Designing a minibinder for a WGR domain-containing protein

The target is a WGR domain-containing protein from Paenibacillaceae, and the sequence used here may be just one domain of it. The site spans a helical surface, the edge of a beta sheet and a neighbouring patch of aromatic and acidic side chains.

Target sequence: MMKMYNSINDLLHYWEVWYAEDSKKFHIHFGIVGDTGVHQTHAKKTGTNTKKFMEELAIEKSREGYQFLEEEALTGVMIQYKIDEGNNVEEDLKKRGRVESLMNECLGWTGNGHCDGGDYGSGTMNIFCFVVDVEIAIKTIVKELEKNNLLISCTVAYLNSEEDYISAYPKEGDIVGIF

The starting minibinder has 94 residues: MTEEELEAGAAVFEIALSLRDKGKSDEEIVSEVSAALRKLKTATERGIAYGKMKQYGFEQDLIARIAAEPVKAGFYVRFRNPDKTGRDPNSTYQ

The binder meets the site with its fourth helix, a short strand and a long C-terminal loop. All structures and outcomes here come from comparing computed models, and none is measured. Each trial makes replacements in the parent, meaning the best binder design so far.

Trial 1. Weaker or stronger: the binder with Asn81→Asp and Tyr93→Gly? Prediction: much weaker. In the parent, Asn81 hydrogen-bonds to the backbone of target Cys115 and Asp116, while Tyr93 rests against a target patch that includes Cys106, Trp109 and Thr110. The variant cannot be placed reliably. Aspartate brings a negative charge beside target Asp116, and glycine removes an entire ring, so either could be responsible.

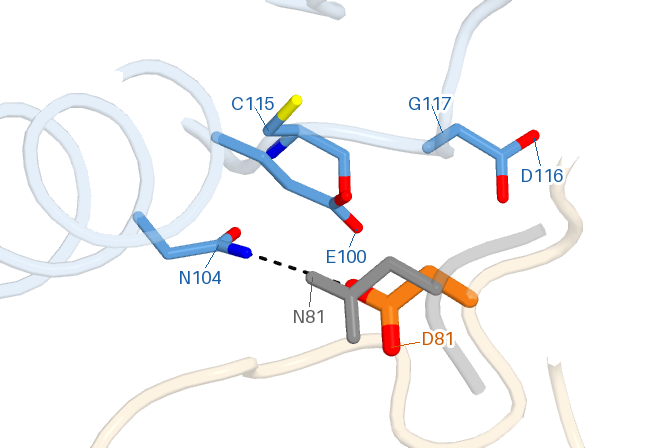
Binder Asn81→Asp near target Cys115 and Asp116, with the old side chain gray, the new one orange and target residues blue. In every panel, a dashed line is a polar contact in that particular model; the discussion ignores those that don't recur across predictions.

Trial 2. Could Tyr76→Lys and Tyr93→Val cost the binder some of its grip? Prediction: yes, the grip loosens. Loop residue 76 trades a hydrogen bond to target Asp119 for a salt bridge, but stops touching target Tyr120 and Gly121. Binder Val93 reaches only Cys106 and Trp109 of the tyrosine's broader target patch. The lost packing may outweigh the new charge pair.

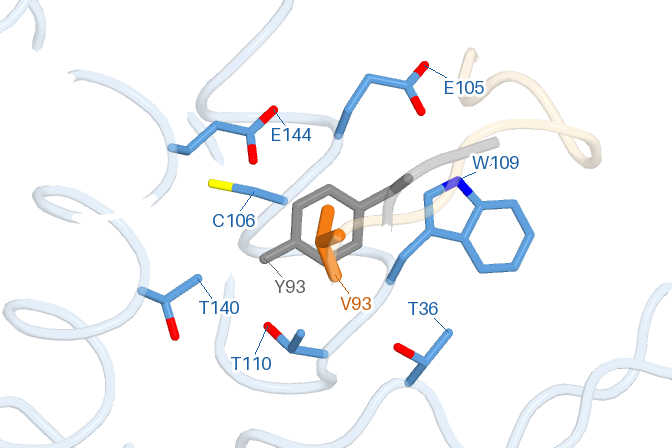
Binder Tyr93→Val beside target Cys106, Trp109 and Thr110.

Trial 3. Is complex formation favoured or disfavoured by Thr85→Tyr and Arg87→Leu? Prediction: strongly disfavoured. In the parent's loop, Thr85 touches target Met1, and Arg87 forms a salt bridge with target Glu16 and a hydrogen bond to the backbone of target Gly108. Leucine's side chain can make neither bond, a plausible cause, though the variant yields no dependable complex to inspect.

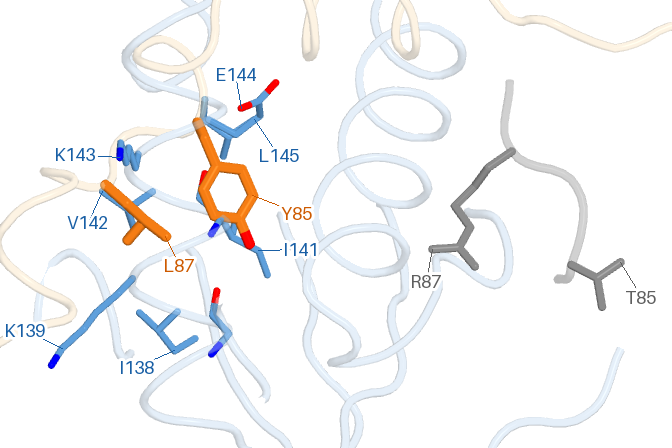
Binder Arg87→Leu and Thr85→Tyr, with the variant laid onto the parent's pose and target Ala137, Ile141 and Glu144 among the residues drawn.

Trial 4. Is the variant with Lys84→Arg and Asp88→Asn expected to keep, gain or lose binding? Prediction: likely to keep it. Binder Arg84 retains the salt bridge to target Glu71 and adds one to target Asp116, but leaves target His114. Binder residue 88 loses its backbone hydrogen bond to target Glu105. These shifts in the loop may roughly cancel, and the parent stays.

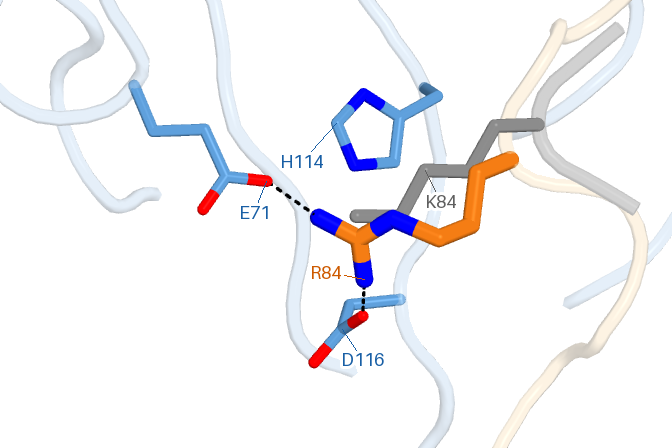
Binder Lys84→Arg with target Glu71, His114 and Asp116.

Trial 5. True or false: Ala64→Trp with Lys84→His makes a weaker binder. Prediction: true, it becomes far weaker. The parent's Ala64, on the fourth helix, sits against target Leu93 and Lys94, where tryptophan may not fit. Histidine, usually uncharged, is also a poor substitute in the salt bridge to target Glu71. With no trustworthy placement of the variant, both explanations remain tentative.

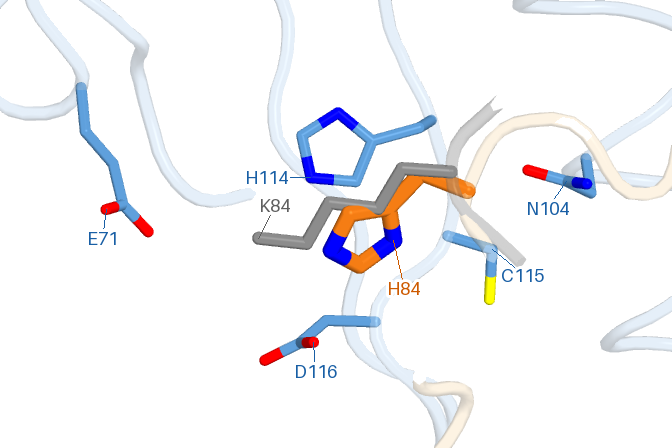
Binder Lys84→His near target Glu71, His114 and Asp116.

Trial 6. A quick check on Gln60→Pro and Asp61→Ser: gain, loss or wash? Prediction: a large loss. The hydrogen bond from binder residue 60 to target Glu100 disappears, and Ser61 only grazes target Lys94, against which the aspartate rests. Proline also lacks a backbone hydrogen-bond donor and might alter this end of the fourth helix.

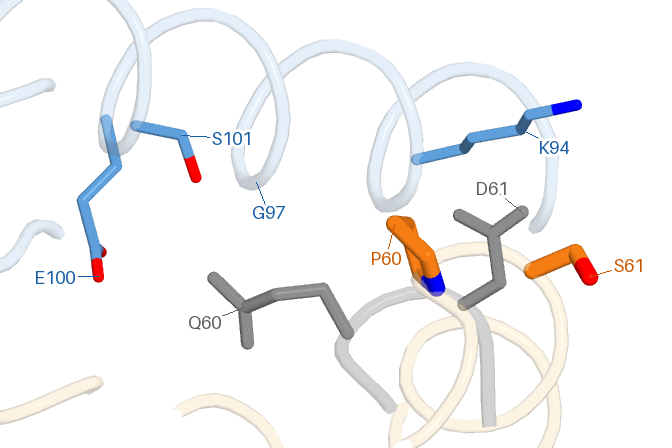
Binder Gln60→Pro and Asp61→Ser opposite target Lys94, Gly97 and Glu100.

Trial 7. Is the binder weaker or stronger with Ala68→Tyr and Ser91→Met? Prediction: much weaker. The parent's helical Ala68 lies against target Glu90, and its loop residue Ser91 hydrogen-bonds to target Glu105. No convincing arrangement emerges for the variant. Tyrosine could crowd the meeting helices, while methionine lacks serine's hydroxyl group.

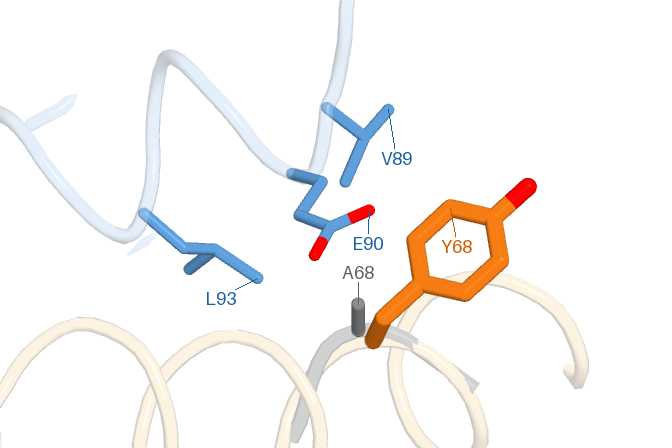
Binder Ala68→Tyr with target Val89, Glu90 and Leu93.

Trial 8. Could Thr85→Phe and Arg87→Val loosen the binder's hold? Prediction: yes, severely. These loop positions face target Met1 and Glu16, respectively, in the parent, but the variant's position is too uncertain to assign contacts. Short, nonpolar valine cannot pair with glutamate, which again suggests a need for charge at binder position 87. The added ring at 85 may contribute too.

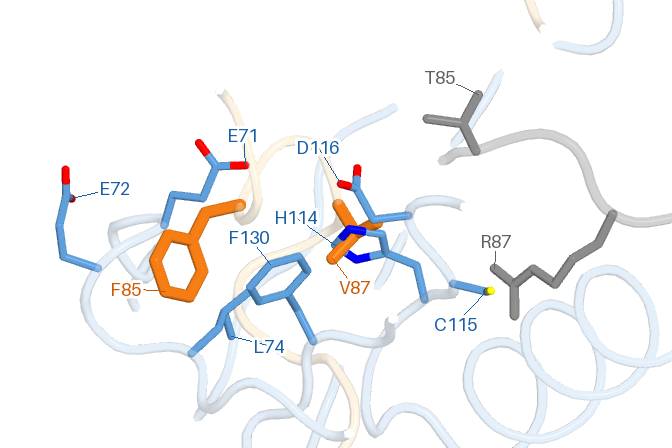
Binder Arg87→Val and Thr85→Phe, with the variant laid onto the parent's pose and target Glu71, His114 and Phe130 among the residues drawn.

Trial 9. Do Tyr76→His and Arg87→Lys favour or disfavour the complex? Prediction: neither, formation is about the same. Binder Lys87 preserves arginine's bonds to target Glu16 and Gly108 and its contact with Trp109, while also reaching target Met1, Trp18 and His29. Binder His76 gives up the hydrogen bond to target Asp119 and touches target Gly121 and Phe179. Lysine appears to be a workable substitute, but the starting design remains the parent.

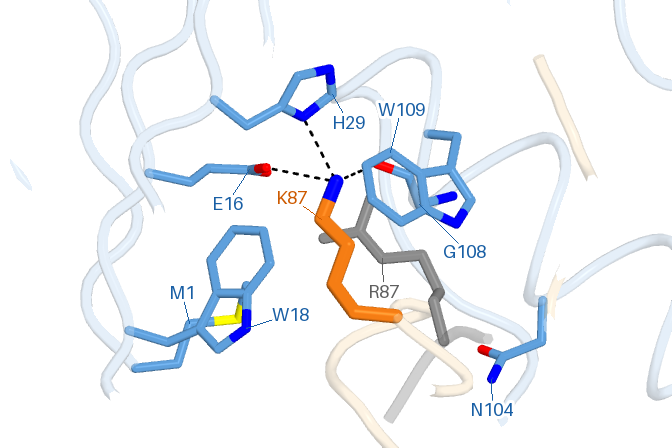
Binder Arg87→Lys among target Glu16, Trp18, His29 and Trp109.

Trial 10. Should we expect Asp61→Gln with Arg87→Gln to keep, gain or lose binding? Prediction: likely to lose a great deal. Binder residue 61 still leans on target Lys94. Binder Gln87 keeps the bond to the backbone of target Gly108, but offers target Glu16 a neutral hydrogen bond in place of a salt bridge. Since much of the contact survives, the missing positive charge is a reasonable suspect.

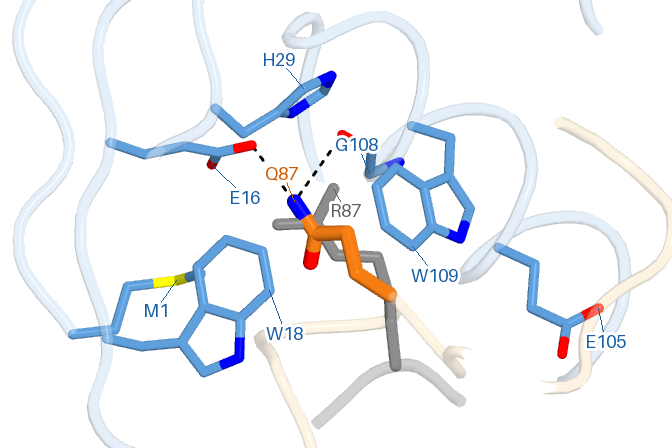
Binder Arg87→Gln with target Glu16, Trp18, Gly108 and Trp109.

Trial 11. True or false: Arg80→Tyr with Arg87→Lys weakens binding. Prediction: false, binding becomes stronger. Binder Lys87 again pairs with target Glu16 and lies against target Trp18 and Trp109. On the binder strand, Tyr80 gives up arginine's salt bridge to target Asp116, and binder Lys84 takes over that partner, leaving target Glu71. The same lysine at 87 brings no net gain alongside His76, so its companion seems to matter. Both replacements pass into the new parent.

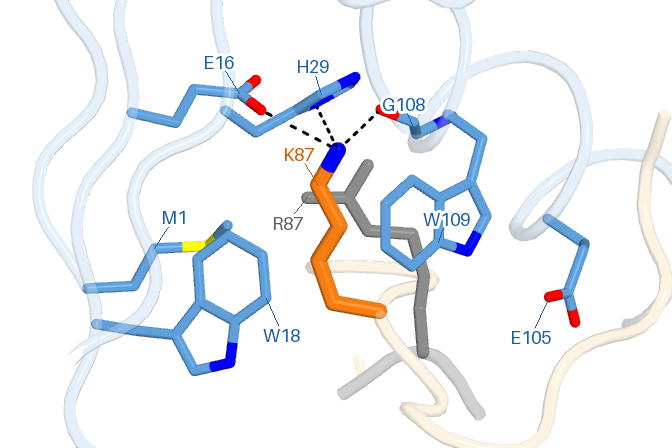
Binder Arg87→Lys beside target Met1, Glu16, Trp18 and Trp109.

Trial 12. Gain, loss or wash for Ala68→Leu and Lys87→Tyr? Prediction: a loss. Binder Leu68 adds contact with target Val89, although nearby binder Arg65 comes off target Glu90. Tyr87 still touches the target's Trp18 and Trp109 but forfeits the bonds to its Glu16, His29 and Gly108. Aromatic packing probably cannot make up for that polar network, and the bulkier helix may also carry a cost.

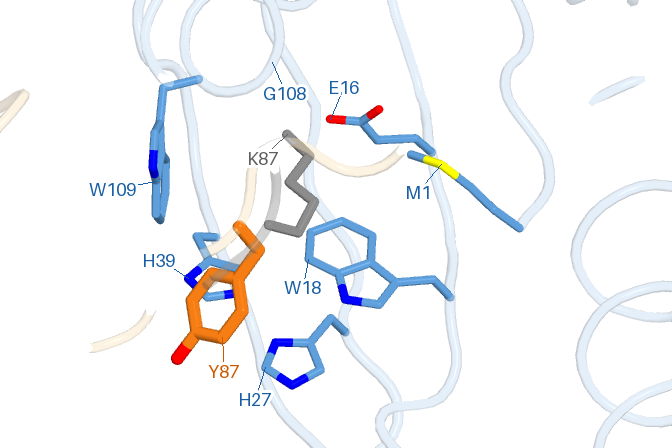
Binder Lys87→Tyr with target Glu16, Trp18 and Trp109.

Trial 13. Weaker or stronger: the binder carrying Pro70→Leu and Gln94→Ser? Prediction: much stronger. Binder position 70 makes no lasting target contact before or after, and the terminal Ser94 loses glutamine's faint touch on target Thr36 and Lys147. The contacts do not explain this result. One possibility is that removing proline steadies the fourth helix, since leucine suits helices well. Both replacements are carried forward.

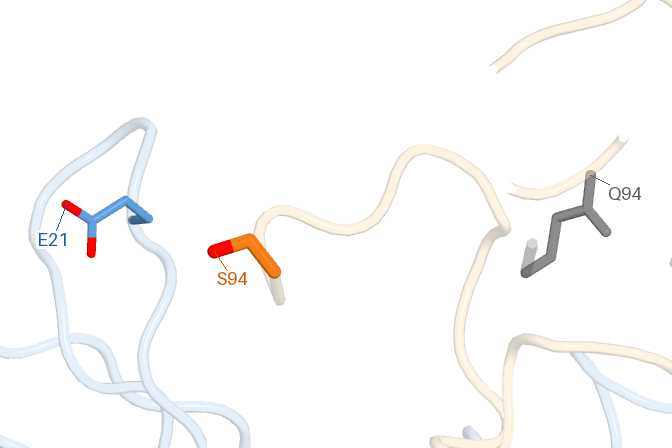
Binder Gln94→Ser and target Glu21, with the old binder laid onto the new pose.

Trial 14. Might Ala64→Leu and Arg65→His cost the new parent some grip? Prediction: yes, it loosens. Binder Leu64 touches target Leu93 and Lys94, just as alanine does, but His65 scarcely reaches arginine's partner, target Glu90. Binder Asp61 also loses contact with target Lys94. The larger leucine may hold the helices apart.

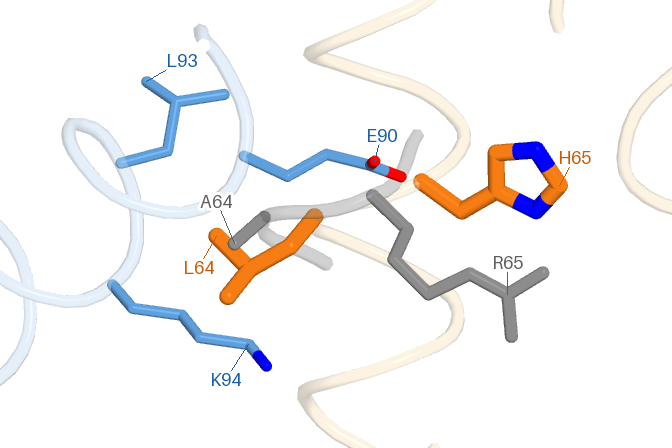
Binder Ala64→Leu and Arg65→His facing target Glu90, Leu93 and Lys94.

Trial 15. Is the complex favoured or disfavoured by Gln60→Lys and Thr85→Arg? Prediction: neither, it is largely unaffected. Binder residue 60 only brushes target Gly97 in this parent, and lysine stays similarly peripheral. Binder Arg85 keeps target Met1 and adds Trp18, while binder Lys87 loses its Met1 contact and its bond to target Gly108. This looks like an even trade, and the parent is retained.

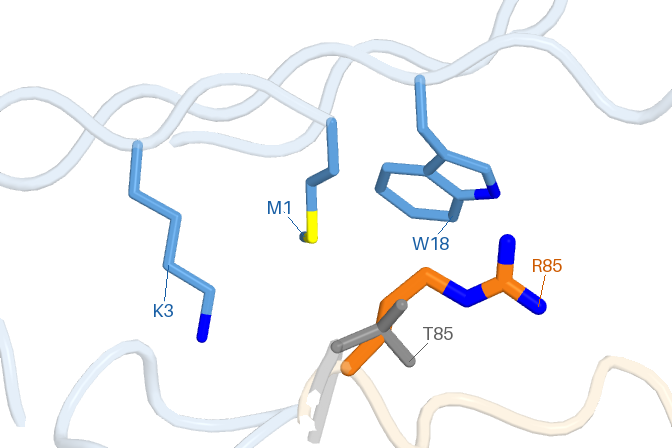
Binder Thr85→Arg near target Met1, Lys3 and Trp18.

Trial 16. Would Ala64→Leu with Val71→Ile keep, gain or lose binding? Prediction: likely to lose binding. Binder Ile71 keeps valine's contacts with target Val89 and Tyr120 and adds target Leu93, and Leu64 retains alanine's partners. However, binder Asp61 and Arg65 come away from target Lys94 and Glu90. Similar losses in both Leu64 variants point to crowding there, though neither tests it alone.

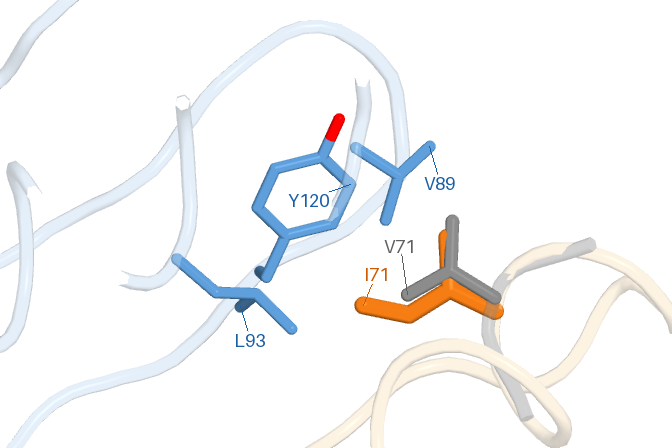
Binder Val71→Ile with target Val89, Leu93 and Tyr120.

The best design overall is that of trial 13, which carries Pro70→Leu, Arg80→Tyr, Arg87→Lys and Gln94→Ser. It ranks far above the start, with a confidently predicted interface.

Final sequence: MTEEELEAGAAVFEIALSLRDKGKSDEEIVSEVSAALRKLKTATERGIAYGKMKQYGFEQDLIARIAAELVKAGFYVRFYNPDKTGKDPNSTYS

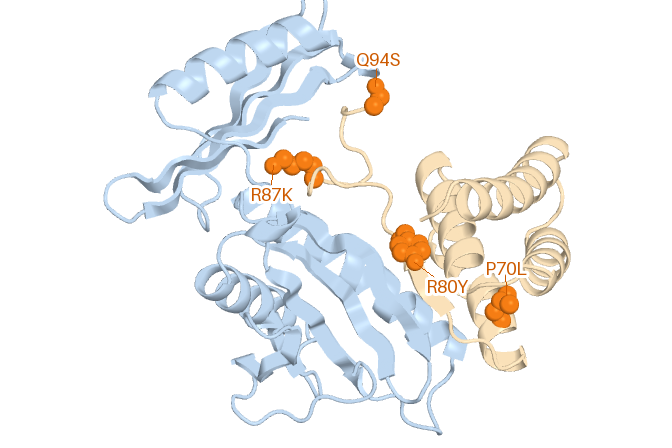
The final complex, with the target pale blue, the binder pale orange and side chains that differ from the start as orange spheres.

What does this target want from a binder? The predictions favour a long, positive side chain at binder position 87, paired with target Glu16 beside Trp109. Every variant with a neutral residue there fares worse. They also favour a positive residue at binder position 84, within reach of target Asp116 or Glu71. In the final model, binder Val77, Phe79 and Asn81 make backbone hydrogen bonds along the target's strand, with the Phe79 ring against target Leu93 and Arg96, and binder Lys54 pairs with target Glu100.

Along the binder's fourth helix, the predictions favour small alanines at 64 and 68, a hydrophobic valine at 71, and no proline at 60 or 70. They also argue against an acid at binder position 81, an aromatic ring at 85, or shrinking Tyr93. Because the replacements come in pairs, each of these single-position preferences remains an inference.